The starting design is a 66-residue minibinder with two helices, and its target is a tail fiber domain-containing protein from Teredinibacter turnerae, possibly a single domain of it. All structures and outcomes here come from computation, not from measurement.

Target sequence: MRHIFTDEGDFYADGEMRSGYSDERLKNNEGELTNALAALCQWKICKYTPSATAQQWLNNKKPPQVDIGISVQSVERHFPELVVPAPFDIGEIGESITGEHYKTIRYERTVVVVAAAL

Starting design: SRREYYRRFARIVARLIEAFSSIYRSMRRRIEAAGRPSRYEIAEAEGVRAALEGLREIYRRLLAML

Here is the predicted structure of the unmutated complex.
């Protein structure tokens, strides 16, 4: 894991600055997360095998196996804020390499949604 | 009831822990096989690992409420 702490105390982790900031004065409030438990209940968790495309781009020639995952589409329905372009599909200028605009979840931020359900 | 709410919530968190654990193992297998994984792939896997730690802590707290 590359986590860059320079002499200046930079916050750069692999991929980019992930936490951003916490001080309310740096934020324009867009309201509280509501109905978090109801939204969590609708996240689609299922078993899958990789598609031909996933085998091509993500499998490194290993035999396909049944895996467990979360549908990014089900997360996006309630929390588009948690959805970003998939790393394998990000080109040098931010374009979709495949043209299909594959997506992934900001997994580390999902815990905030779970905490809001408390 | 409050107890039923916490039971339902604990079940959902347990399902998320199972899913994120599976996702993390899959990402780790891919990274180990890649030879030179991208920084984005490493960051994504680390994000899942960090989320797992948070989910496990929340789960532990929910069980203490039951």
């Amino acid at each position: 894991m590359r986590h860059i702490f320079t002499d200046e105390g930079d916050f750069y982790a692999d991929g980019e600055m992930r936490s951003g900031y916490s001080d309310e004065r740096l934020k324009n409030n867009e309201g509280e997360l509501t109905n978090a438990l109801a939204a969590l209940c609708q996240w689609k968790i299922c078993k899958y095998t990789p598609s031909a495309t996933a085998q091509q781009w993500l499998n490194n020639k290993k035999p396909p196996q049944v895996d467990i995952g979360i549908s990014v589409q089900s997360v996006e329905r309630h929390f588009p804020e948690l959805v970003v372009p998939a790393p394998f599909d990000i080109g040098e200028i931010g374009e979709s390499i495949t043209g299909e605009h594959y997506k992934t979840i900001r997994y580390e931020r999902t815990v905030v949604v779970v905490a809001a359900a408390l | 009831s409050r107890r039923e709410y916490y039971r339902r919530f604990a079940r959902i968190v347990a399902r998320l822990i199972e899913a994120f654990s599976s996702i993390y193992r899959s990402m780790r297998r891919r990274i180990e096989a890649a030879g030179r994984p991208s920084r984005y792939e490493i960051a994504e896997a680390e994000g899942v690992r960090a989320a797992l730690e948070g989910l496990r802590e929340i789960y532990r707290r929910l069980l203490a409420m039951l």

On the binder's first helix, Tyr5, Phe9 and Ile12 cover a hydrophobic patch formed by target Leu37, Cys41, Val114, Ala117 and Leu118. Further along, Leu16 meets target Trp43, Ser22 hydrogen-bonds to target Asp67 and the backbone of target Ile68, and Phe20 and Ile23 lie against target Tyr107. The second helix runs back from Tyr40, at target Pro87, to Ile58 and Leu62 at the hydrophobic patch.

Each variant is made from, and compared with, the best design so far, called the baseline. Residues belong to the binder unless marked as the target's.

What happens when Arg30 is changed to Ser?

Predicted binding stays about the same, and the baseline stands. Arginine rests against target Leu58, whereas serine only grazes target Asn59, suggesting that this first-helix contact contributes little.

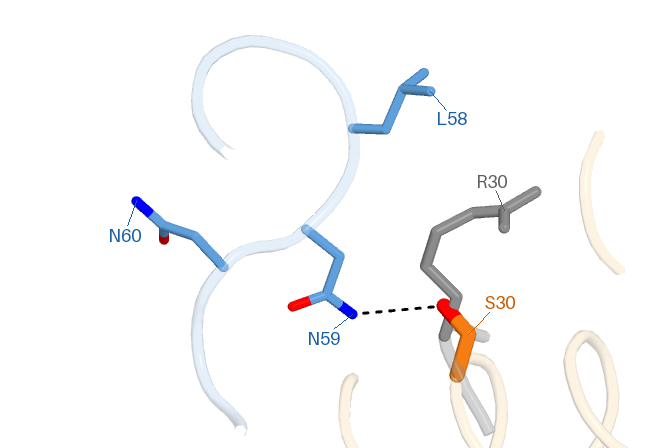
Arg30 to Ser near target Leu58, Asn59 and Asn60, with the old side chain gray, the new one orange and target residues blue. Throughout, dashed lines are the polar contacts of just the one model drawn; some don't hold up in repeat predictions, and the text doesn't count them.

How does Ala50 to Arg fare?

It is expected to enhance affinity and joins the baseline. Neither side chain at this second-helix position touches the target steadily. Elsewhere, Ile58 gains target Ala115 and Glu44 loses its packing against target Tyr107, a trade that does not clearly explain the gain.

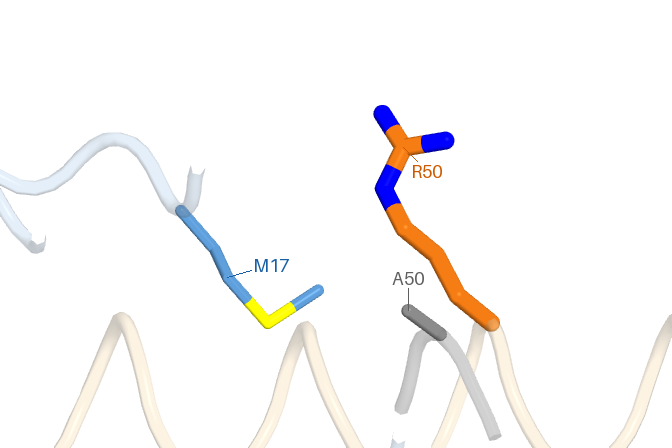
Ala50 to Arg, with target Met17.

What about Phe20 to Met, Arg30 to Lys and Arg39 to Tyr?

The calculation disfavors this variant. Phe20 spans target Ile70, Tyr107 and Thr110, while flexible methionine keeps only the tyrosine. Tyr39 gives up arginine's hydrogen bond to the backbone of target Asp14, and Lys30 loses contacts that were already faint. Position 20 or 39 could account for the decline.

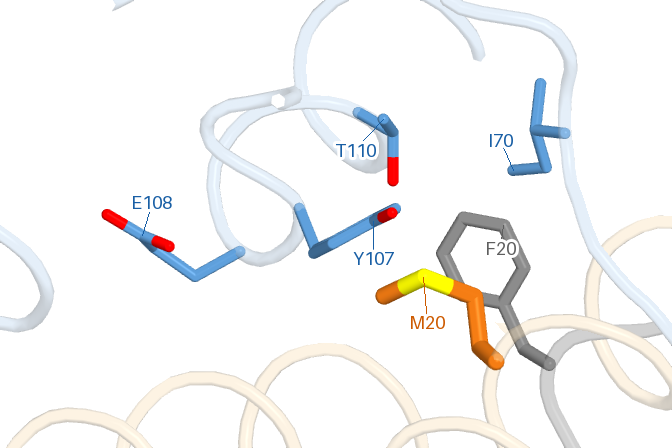
Phe20 to Met among target Ile70, Tyr107 and Thr110.

What does Ile12 to Phe do?

It is predicted to diminish binding. Isoleucine sits against target Leu37 and Cys41, but the ring contacts target Leu40 instead. Both side chains are hydrophobic, so shape or size is the likely problem.

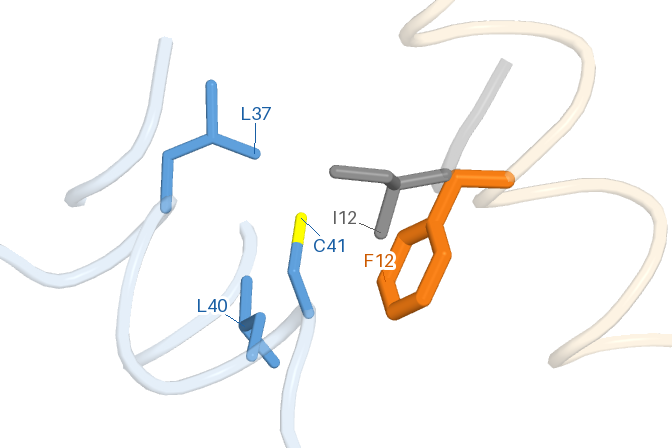
Ile12 to Phe beside target Leu37, Leu40 and Cys41.

How do Phe9 to Tyr, Ser22 to Asp and Ile58 to Lys work together?

They come out far behind in the prediction, with no reliable placement on the target. Phe9 and Ile58 both cover target Val114, where a hydroxyl or a charge may be costly to bury. Asp22 could also be repelled by target Asp67.

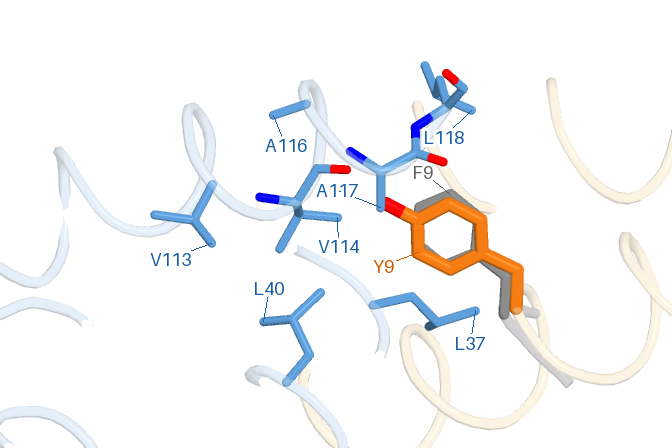
Phe9 to Tyr, overlaid on the earlier pose, with target Leu37, Val114 and Leu118.

What follows from Arg8 to Met, Phe20 to Leu and Leu62 to Met?

These are expected to reduce affinity. Met8 settles against target Leu37, but Ile12 loses that contact and Met62 only brushes target Leu118. Leu20, like methionine before it, keeps target Tyr107 while losing target Ile70 and Thr110. A broad ring may be needed to span this site, though neither variant isolates it.

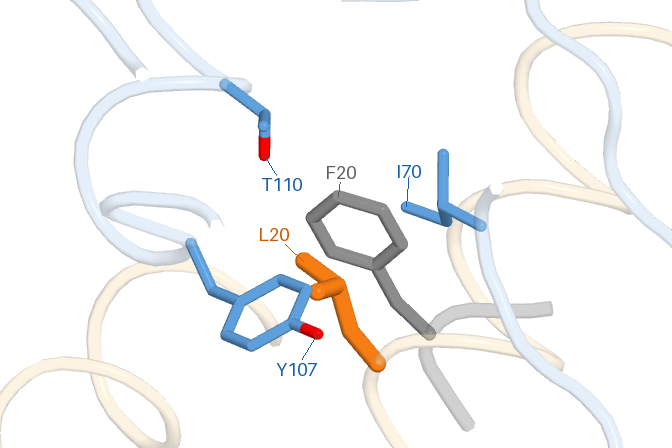
Phe20 to Leu among target Ile70, Tyr107 and Thr110.

What about Phe9 to Gln, Val48 to Ile and Ile58 to Val?

The calculation strongly disfavors them and finds no trustworthy pose. Polar glutamine and shorter valine could both cover the hydrophobic patch less well, while Ile48 adds bulk where valine met target Tyr107.

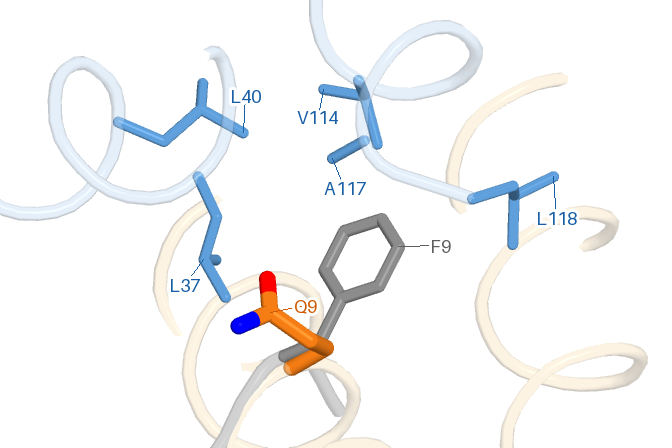
Phe9 to Gln, overlaid on the earlier pose, with target Leu37, Val114 and Leu118.

How do Arg8 to Asn, Ala19 to Ile and Ala51 to Pro fare?

They are predicted to diminish binding greatly, leaving the pose uncertain. In the baseline, Ala19 meets target Ile45, while Arg8 and Ala51 make only light contact. Proline in the middle of the second helix is a plausible cause, since it interrupts backbone hydrogen bonding.

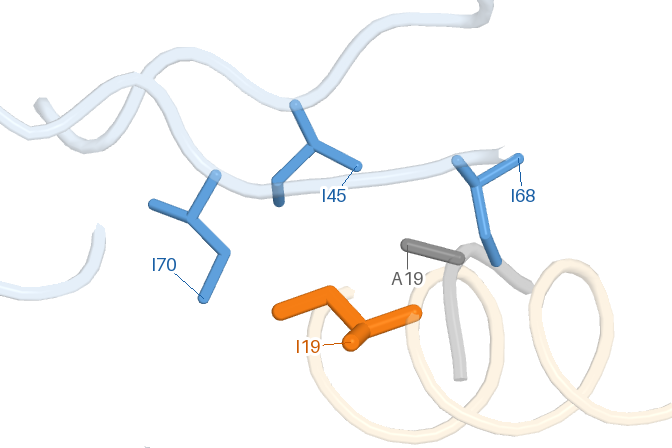
Ala19 to Ile near target Ile45, Ile68 and Ile70.

What happens with Leu16 to Phe and Ala19 to Ile?

The pair comes out behind in the prediction. Phe16 keeps target Trp43 and adds target Leu40, while Ile19 keeps target Ile45 and adds target Ile70. However, Ile12 loses target Leu37 and Cys41, and Leu55 loses target Val111. Extra bulk may gain local contact at its neighbors' expense.

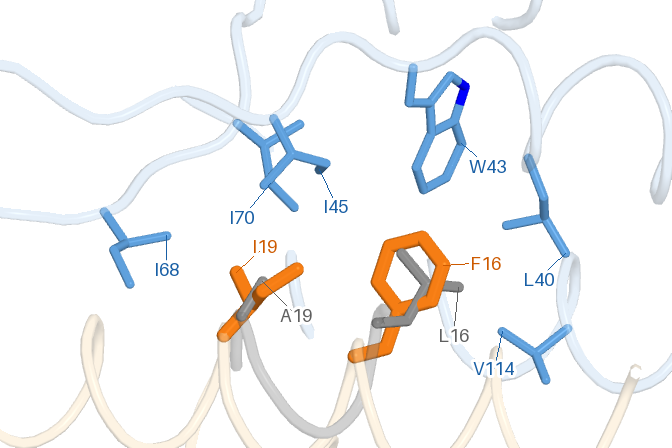
Leu16 to Phe and Ala19 to Ile, with target Leu40, Trp43, Ile45 and Ile70.

What comes of Arg15 to Glu, Met27 to Phe and Glu44 to Phe?

They are expected to reduce affinity sharply, and no dependable complex emerges. Met27 and Glu44 both border target Tyr107, which two new rings might crowd. The charge reversal at position 15, beside target Ile45, could also matter.

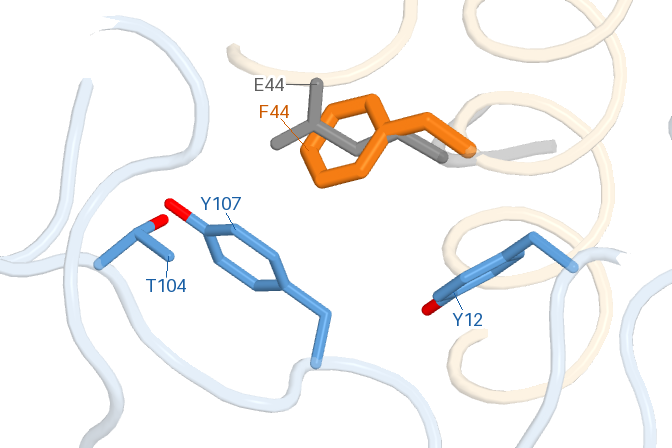
Glu44 to Phe, overlaid on the earlier pose, with target Tyr12, Thr104 and Tyr107.

How does Ile58 to Met fare?

This substitution is strongly disfavored by the calculation, which cannot place the binder with confidence. Isoleucine lies against target Val114 and Ala115. Methionine is also nonpolar, so the site seems to depend on isoleucine's particular size and branched shape.

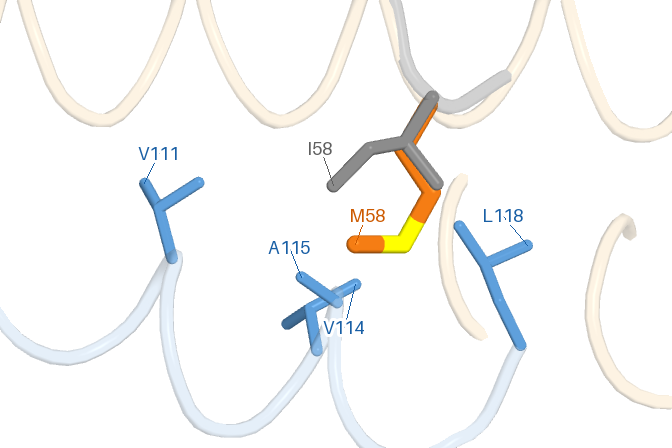
Ile58 to Met, overlaid on the earlier pose, with target Val114, Ala115 and Leu118.

What about Arg15 to Lys, Ser22 to Ala and Tyr24 to Glu?

Together they are predicted to boost binding, and all enter the baseline. Their own contacts hardly change: position 15 still grazes target Ile45, position 22 still meets target Ile68, and position 24 has no steady partner. Ile12 shifts from target Leu37 and Cys41 to target Leu40, and Arg8 picks up the cysteine. Helix-favoring alanine may suit its nonpolar neighbor, but no single substitution can be credited.

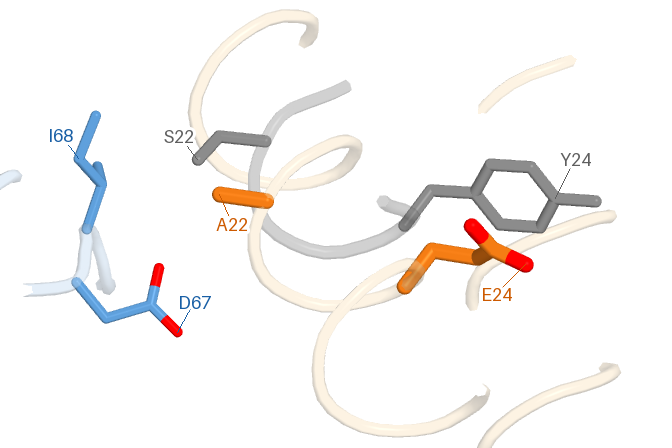
Ser22 to Ala and Tyr24 to Glu, with target Asp67 and Ile68.

What do Ala22 to Trp and Ile23 to Val do?

They fall far behind in the prediction, without a credible pose. Tryptophan may be too large beside target Ile68, and valine shortens a side chain that reached target Gly69, Ile70 and Tyr107.

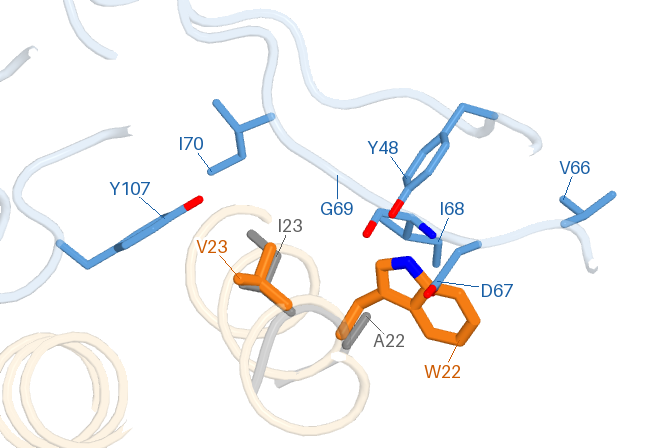
Ala22 to Trp and Ile23 to Val, overlaid on the earlier pose, with target Ile68, Gly69, Ile70 and Tyr107.

And Ala22 to Lys?

It is expected to reduce affinity greatly. Lysine still meets target Ile68, but Arg8, Phe9 and Ile12 lose target Cys41, Leu37 and Leu40, respectively. A long, charged side chain here may shift the helix and loosen packing several turns away.

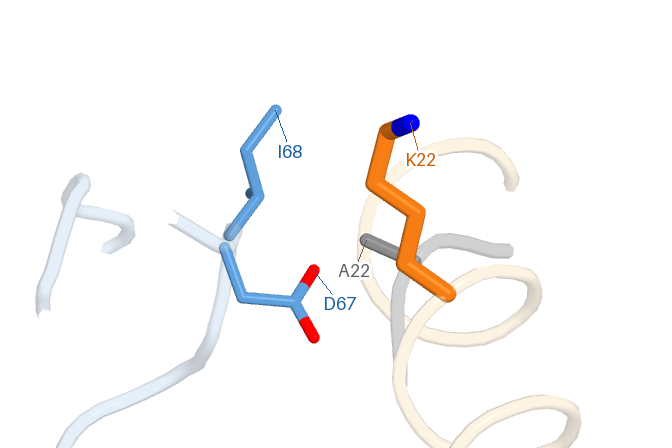
Ala22 to Lys beside target Asp67 and Ile68.

What is the effect of Tyr40 to Arg?

It is predicted to diminish binding severely, and the binder's placement becomes unreliable. Tyrosine rests on target Pro87. Aromatic rings often stack well against proline, a fit that flexible, charged arginine may not reproduce.

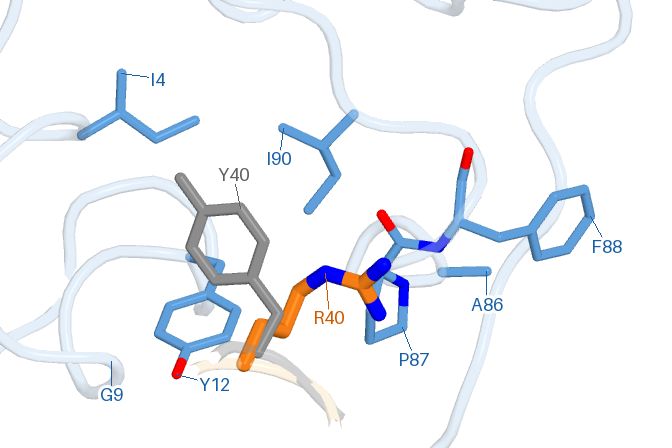
Tyr40 to Arg, overlaid on the earlier pose, with target Tyr12, Pro87 and Ile90.

How do Arg29 to Lys, Tyr40 to Asp and Gly54 to Ser fare?

The calculation heavily disfavors them and yields no convincing pose. Losing the ring at target Pro87 may again be responsible. However, Ser54 also adds a side chain close to target Val111, while Lys29 retains a positive charge at a position near target Lys62.

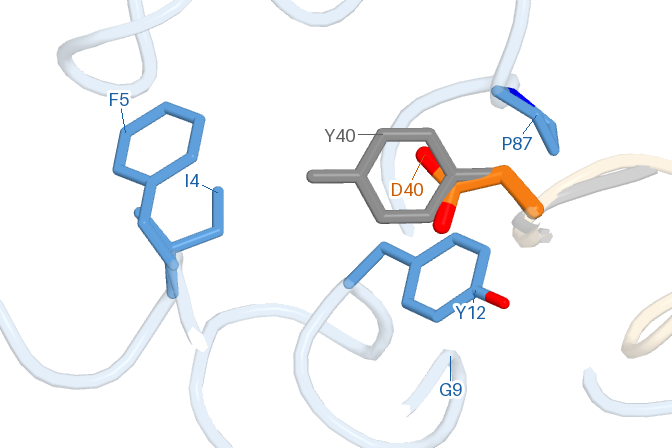
Tyr40 to Asp, overlaid on the earlier pose, with target Ile4, Tyr12 and Pro87.

What happens with Phe9 to Leu and Lys15 to Arg?

This variant comes out ahead in the prediction and becomes the baseline. Leu9 keeps target Leu37, Ala117 and Leu118 but lets go of target Val114. Tyr5 gains packing against target Ala117, and Ile12 replaces Arg8 at target Cys41. The smaller leucine may let its neighbors settle closer, though the restored Arg15, which skims target Trp43 and Ile45, could contribute.

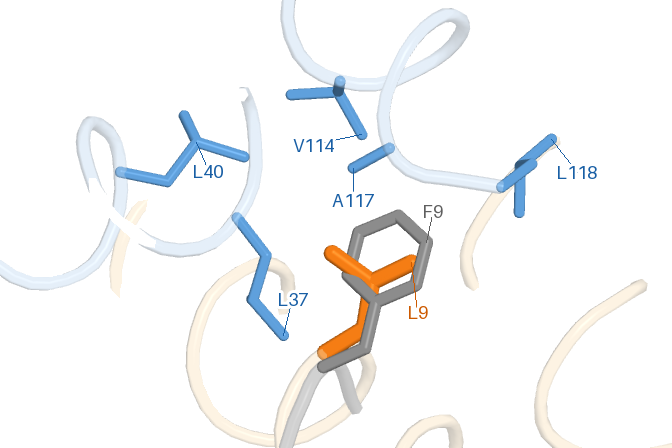
Phe9 to Leu among target Leu37, Val114, Ala117 and Leu118.

What about Leu9 to Phe, Glu18 to Leu and Ala43 to Val?

The set is disfavored by the calculation. Phe9 regains target Val114 as Tyr5 loses its packing against target Ala117, and Leu18 drops glutamate's contact with target Ile68. Val43 reaches target Glu16 and Met17, and Arg50 forms a salt bridge with target Glu108, but these apparently do not compensate. The result fits a preference for Leu9 without proving it.

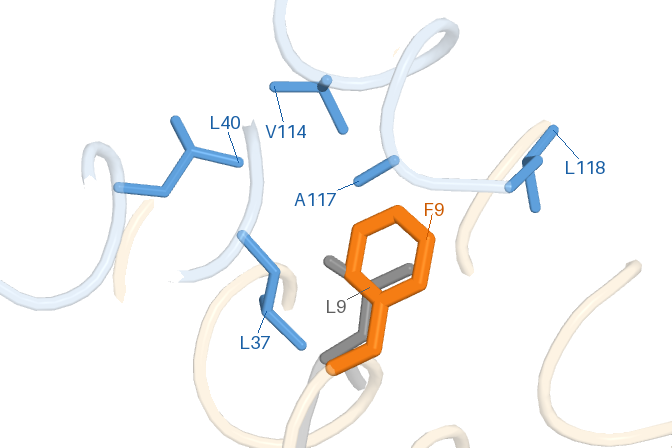
Leu9 to Phe among target Leu37, Val114, Ala117 and Leu118.

What does Gly47 to Val do?

It is expected to reduce affinity by a wide margin. Glycine lightly touches target Tyr107 and Glu108. Valine presses against that glutamate, and despite some gains elsewhere, Ala19, Met27 and Tyr40 lose target Ile45, Tyr107 and Ile90, respectively. The branched side chain may act as a wedge under the second helix.

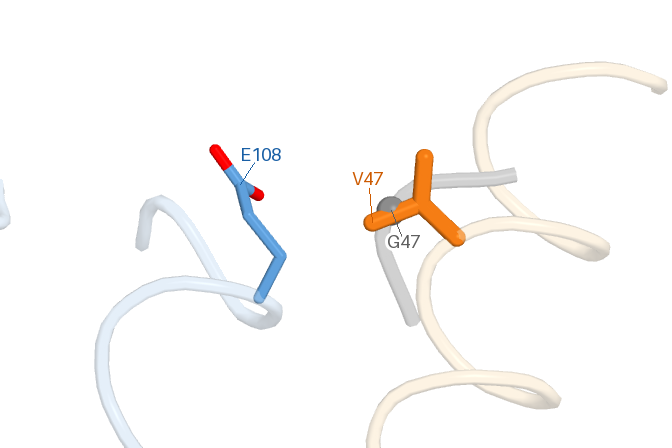
Gly47 to Val beside target Glu108.

Which design is best overall?

It carries Phe9 to Leu, Ser22 to Ala, Tyr24 to Glu and Ala50 to Arg. It comes out far ahead of the start in the prediction, with a confidently modelled interface.

Final design: SRREYYRRLARIVARLIEAFSAIERSMRRRIEAAGRPSRYEIAEAEGVRRALEGLREIYRRLLAML

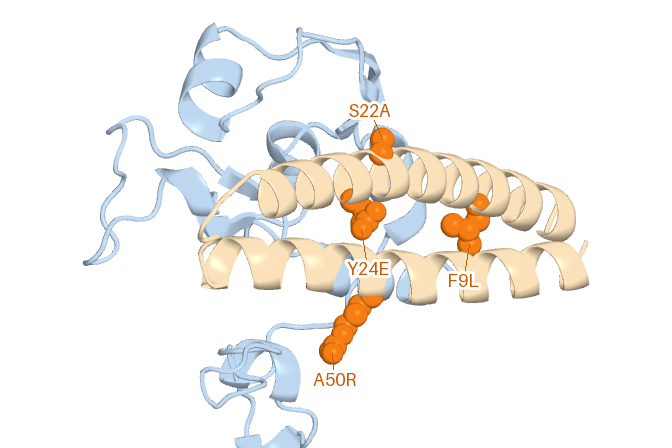
The final complex, with the target pale blue, the binder pale orange and side chains that differ from the start as orange spheres.

What does this target want from a binder?

The predictions favor closely fitted nonpolar side chains over the patch around target Leu37, Val114 and Leu118, supplied by Leu9, Ile12, Leu55, Ile58 and Leu62, with Tyr5 hydrogen-bonding to the backbone of target Ala117. They favor Leu16 at target Trp43, and aromatic rings at Phe20, beside target Tyr107, and Tyr40, on target Pro87. Small residues are preferred at Ala22 and Gly47, and possibly Ala19. Arg50 is favored too, for unclear reasons.

The calculations argue against bulk at positions 22 and 47, charge in place of Tyr40, and treating hydrophobic residues as interchangeable at positions 12 and 58. Polar groups at position 9 and loss of the ring at position 20 also appear disfavored, though that evidence comes only from combined substitutions.